# Mutating a nanobody against the HigA antitoxin

The target, a HigA family addiction module antitoxin from Pseudomonas: MSRIGMRPIHPGEILSEEFLKPLGMTTEALARSLNETEAEIGDVVSQQAGVSAGLAKKLSIQLNTTPEFWLNLQSSFDLRTAQIERG

The starting binder, a nanobody (VHH): QVQLVESGGGLVQAGGSLRLSCAASGITSSDLMMAWYRQDPGKQRALVARINFGGIAKYDDSVKGRFTISRDNAKNTVHLQMNSLKPEDTAVYYCNAFDPIVNENYWGQGTQVTVSS

Here is the predicted structure of the unmutated complex.
Amino acid sequence: MSRIGMRPIHPGEILSEEFLKPLGMTTEALARSLNETEAEIGDVVSQQAGVSAGLAKKLSIQLNTTPEFWLNLQSSFDLRTAQIERG
Amino acid sequence: QVQLVESGGGLVQAGGSLRLSCAASGITSSDLMMAWYRQDPGKQRALVARINFGGIAKYDDSVKGRFTISRDNAKNTVHLQMNSLKPEDTAVYYCNAFDPIVNENYWGQGTQVTVSS
């Protein structure tokens, strides 16, 4: 792992701050467009749940990213969080 | 190591246009969030425009409608099309890249834009 200058960033924070807020999109609207429940999307945005492979694919289509963008965010968050807890 | 190289600055008359370019190298993915900042003498750098990986852009109010940020993910480049330039747009412009995966920022060395009246 290269030097990390800042705290781990949860994918939900990126979804909210870099996509939903600039687009003026609510979690309700995103959930509807993905054919997901608002509760599921809300859990990701509130950082209570991670981004699964299935959700990463849906987000990539709707938000014009790659699925790997979301999966890499999730993997880095999990790894860095585990490293912080360990020491 | 990520390096950013700006180009396209220069001298232009008011009402004219410039296109700034920024090439990013030393990256292993195209997951960077890209932006242009400006710096006036003696002041902190200020955001001009930013564009996320998905192509969603945000602009400072003073440039909205005149400047357009765009990116080419295949070439890891970002551009700032600057139209209807005013003397007030004179500044050093810096390319910025933010990698949200590791929460790191990278900066170019800046390119001068001078708009004469």
């Amino acid at each position: 792992m290269s030097r990390i200058g800042m705290r781990p960033i949860h994918p939900g924070e990126i979804l909210s701050e870099e996509f939903l807020k600039p687009l003026g999109m609510t979690t309700e609207a995103l959930a509807r467009s993905l054919n997901e429940t608002e509760a599921e999307i809300g859990d990701v945005v509130s950082q209570q749940a991670g981004v699964s492979a299935g959700l990463a694919k849906k987000l990539s289509i709707q938000l014009n990213t790659t699925p790997e963008f979301w999966l890499n965010l999730q993997s880095s968050f999990d790894l860095r969080t585990a490293q912080i807890e360990r020491g | 190591q990520v390096q950013l190289v700006e180009s396209g600055g220069g001298l232009v008359q008011a009402g004219g246009s410039l296109r700034l370019s920024c090439a990013a190298s030393g990256i292993t993915s195209s997951d960077l969030m890209m932006a242009w900042y400006r710096q006036d003498p003696g002041k902190q750098r200020a955001l001009v425009a930013r564009i996320n990986f998905g192509g969603i852009a945000k602009y400072d109010d003073s440039v909205k409608g005149r400047f357009t940020i765009s990116r080419d993910n295949a070439k890891n480049t970002v551009h700032l099309q600057m139209n209807s330039l005013k003397p007030e747009d004179t500044a050093v412009y810096y390319c910025n890249a933010f990698d949200p995966i590791v929460n790191e920022n990278y900066w170019g060395q800046g390119t001068q834009v001078t708009v004469s009246s």

The site is largely helical. The binder's CDR1 and CDR2 loops sit around target E18, F19 and F69, while CDR3 reaches target M6 to I14 and the helix carrying N72, L73 and S76. Numbering runs sequentially along each chain, without an antibody scheme.

All structures and outcomes here are computational predictions, not measurements. Each variant is made from, and compared with, the current lead, the best design so far.

## D31E and I56R

Binder D31 in CDR1 touches target F69, and I56 in CDR2 rests against target F19 and L23. Which is predicted to bind more tightly, this variant or the current lead?

Prediction: The lead, by far. The variant has no reliable pose. A charged arginine may suit the hydrophobic patch poorly, but either mutation could be responsible.

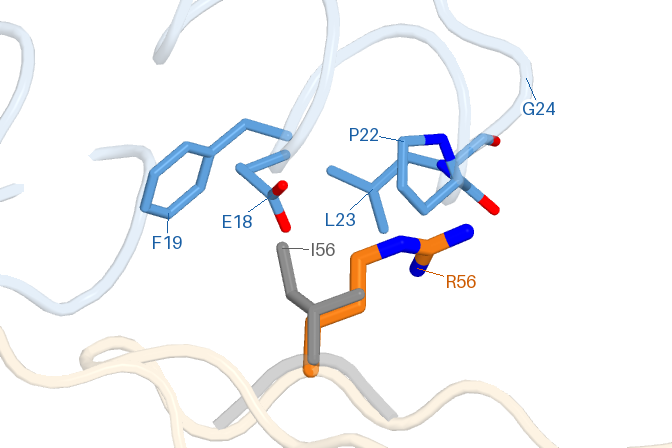
I56R laid onto the earlier design's pose, with the old side chain gray, the new one orange and target residues, including F19 and L23, blue. Throughout, dashed lines are the polar contacts of just the one model drawn; some don't hold up in repeat predictions, and the text doesn't count them.

## D31Y and I101L

Binder D31 touches target F69. In CDR3, I101 contacts target N72 and L73 and makes a backbone hydrogen bond to S76. How is this variant expected to compare?

Prediction: It binds far worse and cannot be placed confidently. Tyrosine's bulk or leucine's different branching may spoil the fit.

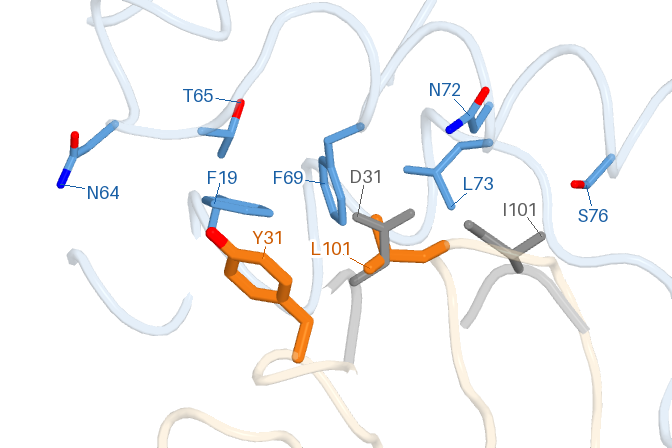
I101L and D31Y near target F69, N72, L73 and S76.

## D31V and N103M

Binder D31 meets target F69, while N103 in CDR3 contacts target M6 and I9 and hydrogen-bonds to the R7 backbone. What happens to predicted binding when both turn hydrophobic?

Prediction: It decreases, and the pose is uncertain. Methionine lacks asparagine's hydrogen-bonding amide, which may contribute.

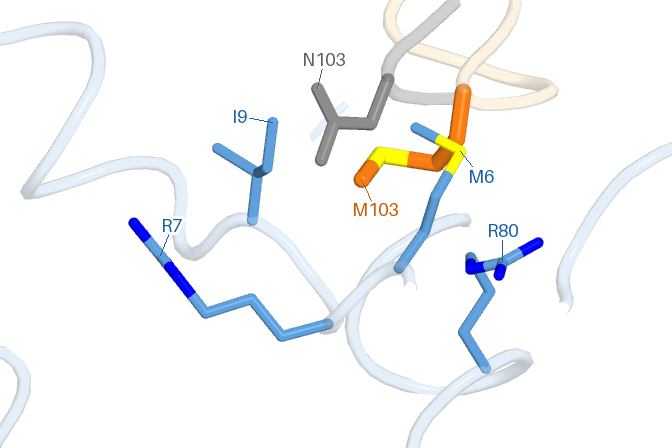
N103M beside target M6, R7 and I9.

## V102L

Binder V102 in CDR3 only grazes target R80. Would leucine be expected to hold the target more firmly?

Prediction: No, about as firmly, so the lead keeps valine. Leucine finds no lasting contact, suggesting that this side chain contributes little.

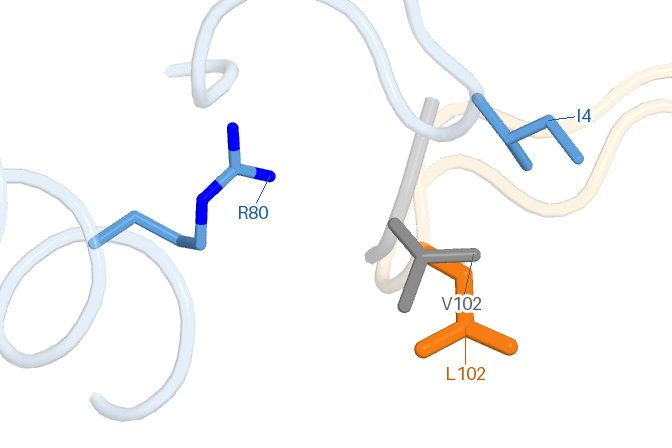
V102L near target I4 and R80.

## M33H and R50K

Binder M33 in CDR1 lies against target E18 and F69, and R50 in CDR2 forms a salt bridge with that same glutamate. Which is modelled to bind more tightly, variant or lead?

Prediction: The lead, by a wide margin. No dependable pose emerges. Histidine is more polar than methionine, and lysine has less reach than arginine; either difference could matter.

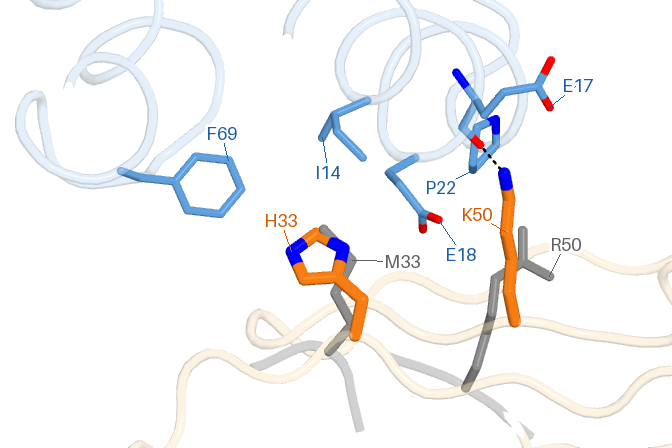
M33H and R50K around target E18 and F69.

## P100S and N103D

Binder P100 in CDR3 nestles against target I14, F69 and L73. Binder N103 touches target M6 and I9 and bonds to the R7 backbone. After both mutations, how does predicted binding compare?

Prediction: It is far worse, with no trustworthy pose. Serine may loosen the loop, and aspartate's side chain cannot donate a hydrogen bond as asparagine's does.

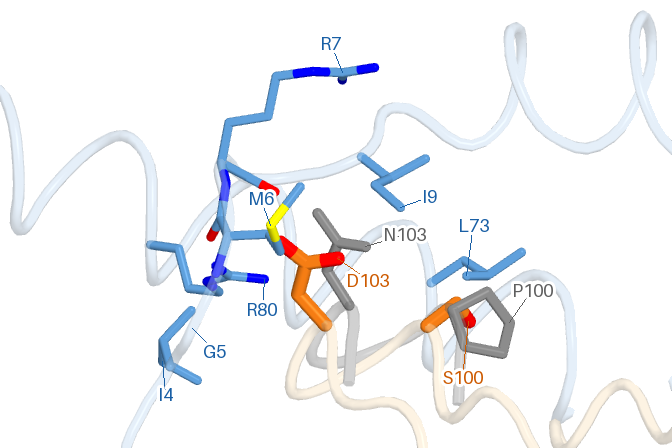
N103D and P100S laid onto the earlier design's pose, near target R7, I9 and L73.

## P100W and I101Q

Binder P100 contacts target I14, F69 and L73, and its neighbour I101 meets target N72, L73 and S76. What do tryptophan and glutamine do to computed binding?

Prediction: It falls sharply, and the placement is unresolved. Tryptophan may be too large for proline's space, or glutamine too polar beside target L73.

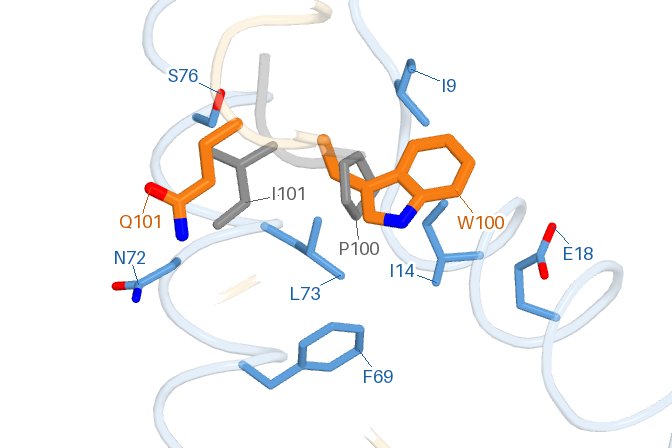
P100W and I101Q among target I14, F69, N72 and L73.

## N103I

Binder N103 sits against target M6 and I9, bonded to the R7 backbone. Would isoleucine alone give a firmer predicted hold?

Prediction: No, a much weaker one, without a credible pose. This single mutation shows that the position matters, plausibly through its hydrogen bond, although isoleucine's branched shape could also interfere.

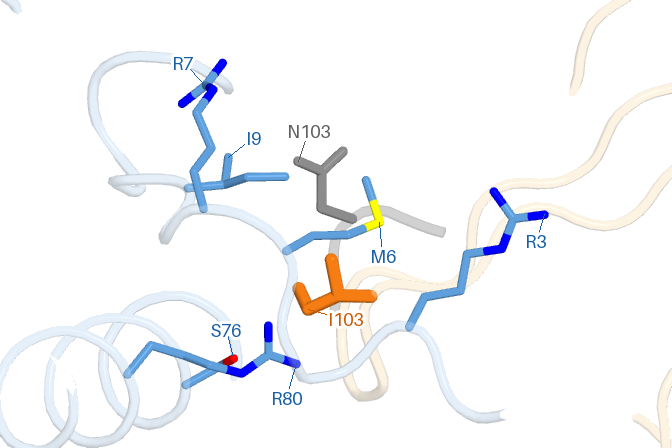
N103I beside target M6, R7 and I9.

## G54P and P100A

Binder G54 in CDR2 makes a backbone hydrogen bond to target N64, and binder P100 touches target I14, F69 and L73. Which is expected to bind more tightly, variant or lead?

Prediction: Neither; they look equivalent, and the lead stays. The new P54 rests on target F19 and N64, while A100 retains only target I14. Binder M33, I56 and N103 gain contacts with target I14, P22 and G5, respectively. These gains may offset what the smaller alanine gives up.

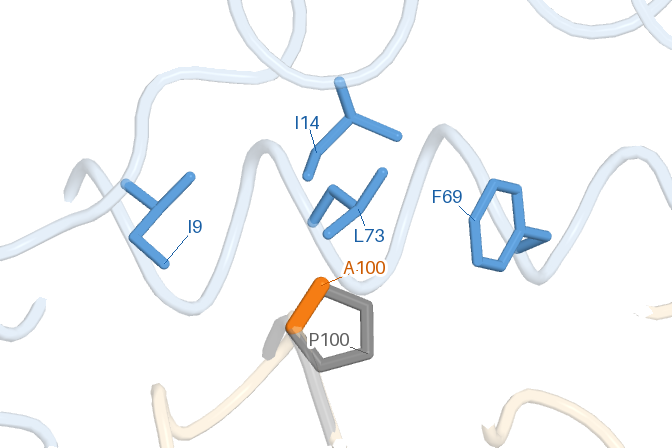
P100A near target I14, F69 and L73.

## F53G and G54D

Binder F53 in CDR2 leans on target T65 and T66, next to the backbone bond from G54 to target N64. How does this variant's modelled binding compare?

Prediction: It is far worse, and no clear pose forms. Removing the ring may cost packing, and moving the glycine may reshape the turn.

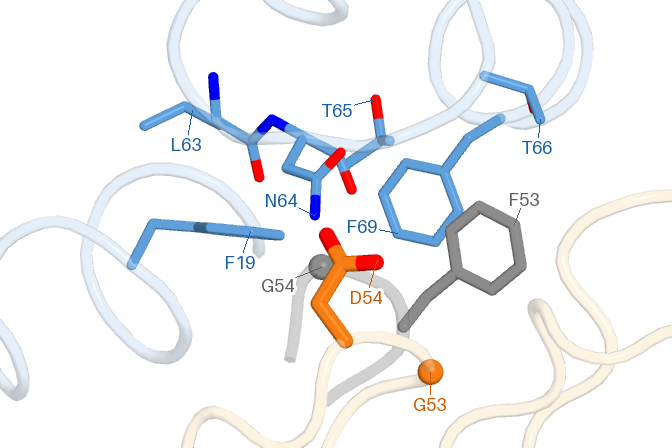
G54D and F53G near target N64, T65 and T66.

## I56F

Binder I56 contacts target F19 and L23. Suppose it becomes phenylalanine: what happens to predicted binding?

Prediction: It drops steeply, leaving the pose in doubt. Both side chains are hydrophobic, so the ring's size or shape is the likely difficulty.

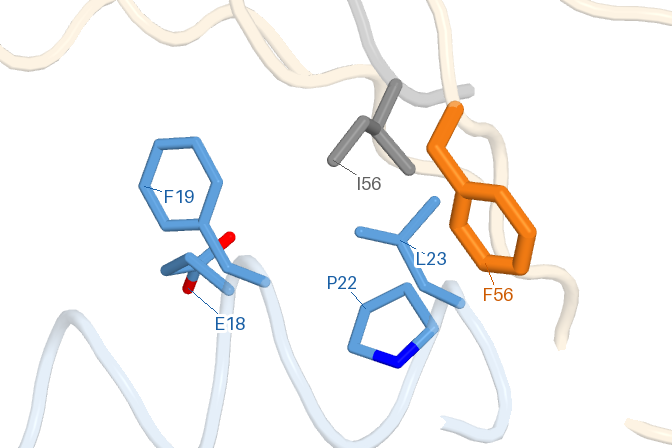
I56F beside target F19, P22 and L23.

## N52D and F53Y

Binder N52 in CDR2 hydrogen-bonds to the target E18 backbone and touches F19. Binder F53 meets target T65 and T66. Would this pair be expected to strengthen the hold?

Prediction: No, it weakens greatly, with no reliable placement. Aspartate may forfeit the hydrogen bond and repel target E18, though its effect is not separated from tyrosine's.

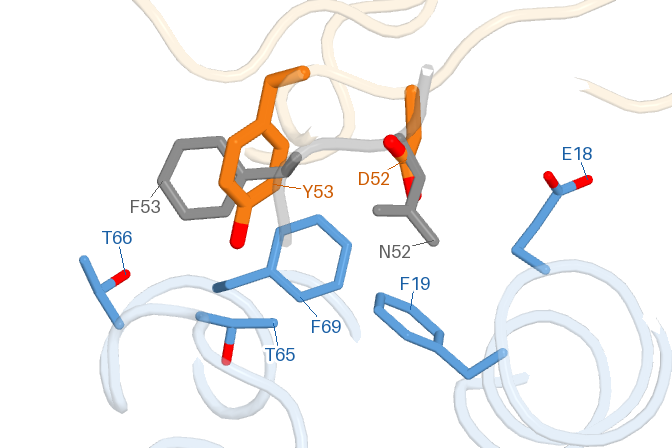
F53Y and N52D near target E18, F19, T65 and T66.

## M33F

Binder M33 lies against target E18 and F69. Which is predicted to bind more tightly, the phenylalanine variant or the current lead?

Prediction: The variant, which becomes the lead. F33 keeps the same partners, and binder I56 gains contact with target P22. A rigid aromatic ring probably fills the space beside target F69 better than flexible methionine.

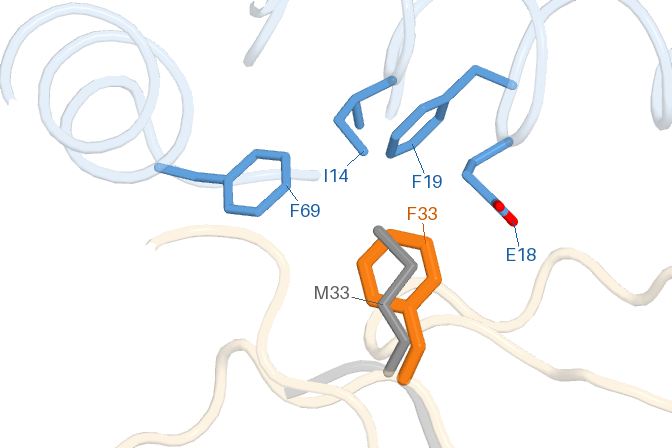
M33F among target I14, E18, F19 and F69.

## N103Y

Binder N103 touches target M6 and I9 and bonds to the R7 backbone. With tyrosine there, how does computed binding compare?

Prediction: It is worse. Y103 contacts target M6, P8, I9 and R80 and bonds to the I9 backbone instead. Meanwhile, binder F98 loses target I9, and binder P100 loses target I14. The ring seems to win its contacts by displacing other parts of CDR3.

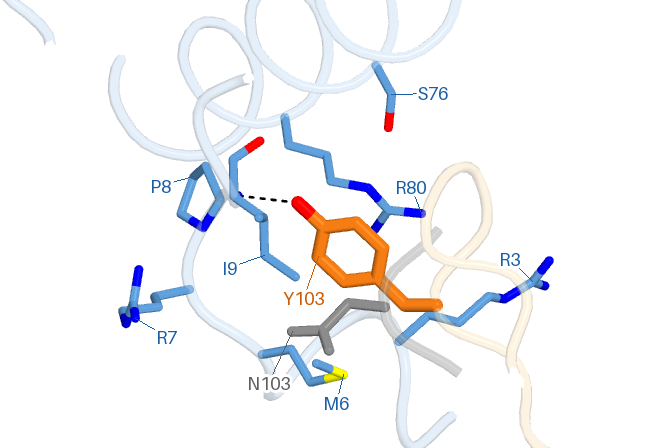
N103Y near target M6, P8, I9 and R80.

## D31N and F98W

Binder D31 touches target F69, and F98 in CDR3 touches target I9. What happens to predicted binding with these mutations?

Prediction: It increases greatly, and both join M33F in the lead. N31 stays on target F69, while W98 spans target I9, I14 and E18. Binder K58 gains a salt bridge with target E18, a hydrogen bond to the E17 backbone and contact with P22. The broader ring and the removal of a negative charge may both help; neither is tested alone.

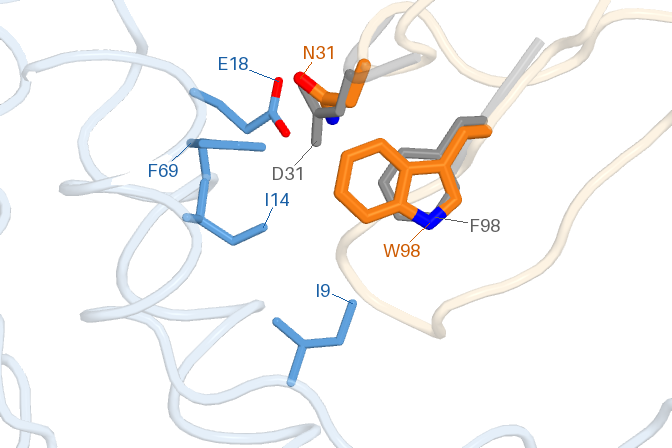
F98W and D31N with target I9, I14, E18 and F69.

## N31F and I101Y

Binder N31 touches target F69. Binder I101 now contacts target F69, N72 and L73, with its backbone bond to S76. Would aromatic rings here give a firmer modelled hold?

Prediction: No, a far weaker one. F31 still meets target F69. Y101 keeps target N72 and L73 but trades the S76 bond for one to the F69 backbone. Binder N52 gains a bond to the target E18 backbone, binder P100 shifts from target I14 to L73, and binder K58 loses its links to target E17 and E18. The added bulk may push the binder out of position.

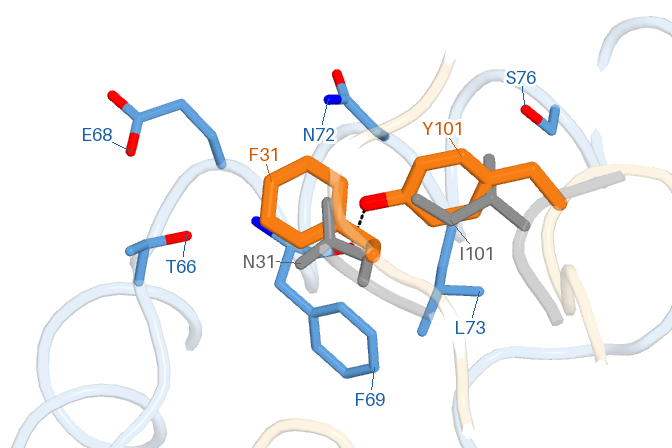
I101Y and N31F near target F69, N72, L73 and S76.

## N52P

In the current lead, binder N52 only brushes target E18 and F19. Which is expected to bind more tightly, variant or lead?

Prediction: The lead. Proline makes no persistent contact, and binder I56 loses target F19 and P22. Proline may distort CDR2, so even a lightly engaged residue can matter to its neighbours.

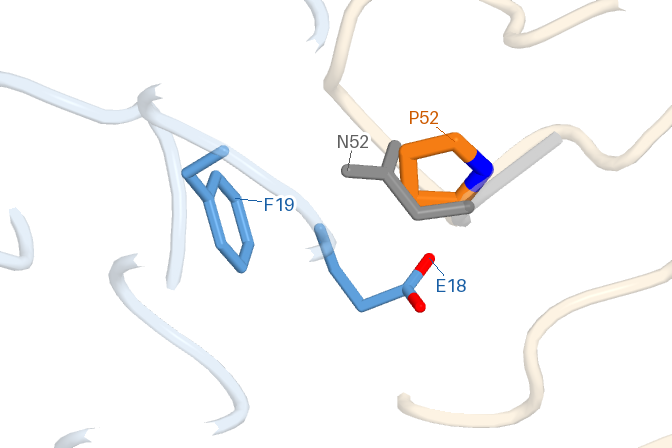
N52P beside target E18 and F19.

## F53Y and I56V

Binder F53 now rests on target T65 and F69, and binder I56 on target F19, P22 and L23. How does predicted binding compare after these mutations?

Prediction: It is comparable, and neither is kept. Y53 retains the same partners, V56 loses target F19, and binder N52 gains a bond to the target E18 backbone. The small changes may balance out.

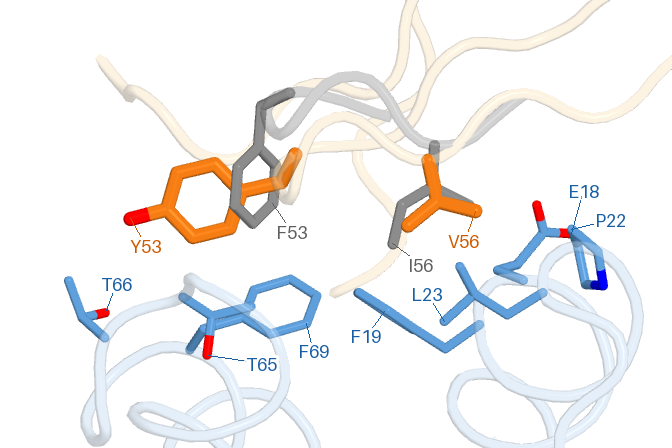
I56V and F53Y near target F19, P22, L23, T65 and F69.

## F53H and G54P

Binder F53 contacts target T65 and F69, while G54 has no stable contact in the current lead. What do these mutations do to computed binding?

Prediction: It increases, and both enter the lead. H53 has no steady partner, but P54 settles against target F19 and N64, and binder N52 bonds to the target E18 backbone. Proline makes the same contacts as it does alongside P100A and may stiffen the turn, though it is never tested alone.

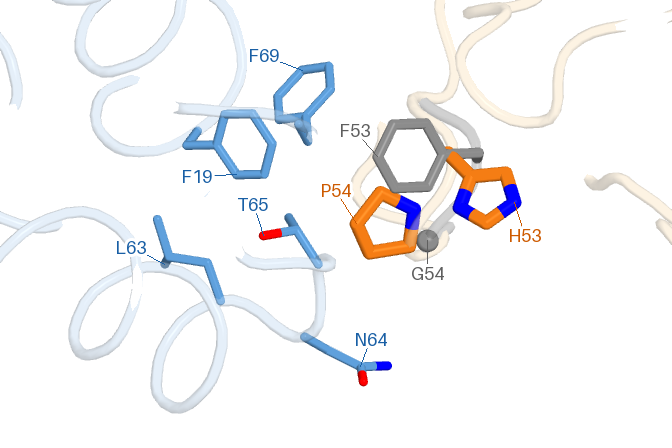
G54P and F53H near target F19, N64, T65 and F69.

## The final design

The best design overall carries D31N, M33F, F53H, G54P and F98W: QVQLVESGGGLVQAGGSLRLSCAASGITSSNLFMAWYRQDPGKQRALVARINHPGIAKYDDSVKGRFTISRDNAKNTVHLQMNSLKPEDTAVYYCNAWDPIVNENYWGQGTQVTVSS

It is predicted to bind far better than the starting design, with a confidently modelled interface.

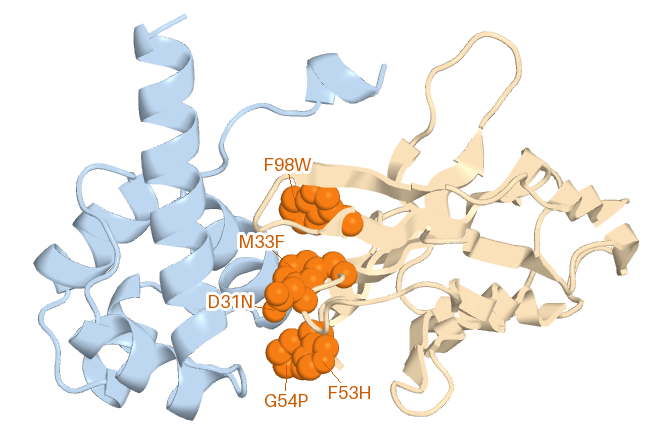
The whole final complex, with the target pale blue, the binder pale orange and side chains that differ from the start as orange spheres.

## What this target wants from a binder

The predictions favor aromatic side chains at binder positions 33 and 98: phenylalanine against target E18, F19 and F69, and tryptophan across target I9, I14 and E18. Around them they favor compact nonpolar residues, with binder P54 and I56 on the patch around target F19, and binder P100 and I101 near target F69.

Polar contacts complete the modelled interface. Binder N52 and N103 bond to the target backbone at E18 and R7, binder K58 pairs with target E18, and binder I101 and V102 make backbone bonds to target S76 and R80. Binder N31 offers a small, neutral side chain to target F69, while position 53 needs no steady contact in this final setting.

The predictions disfavor replacing binder N52 or N103, or putting phenylalanine at 56. Large rings at binder 31, 100 or 101 and new charges in CDR2 also fare poorly, though only paired mutations support those cautions.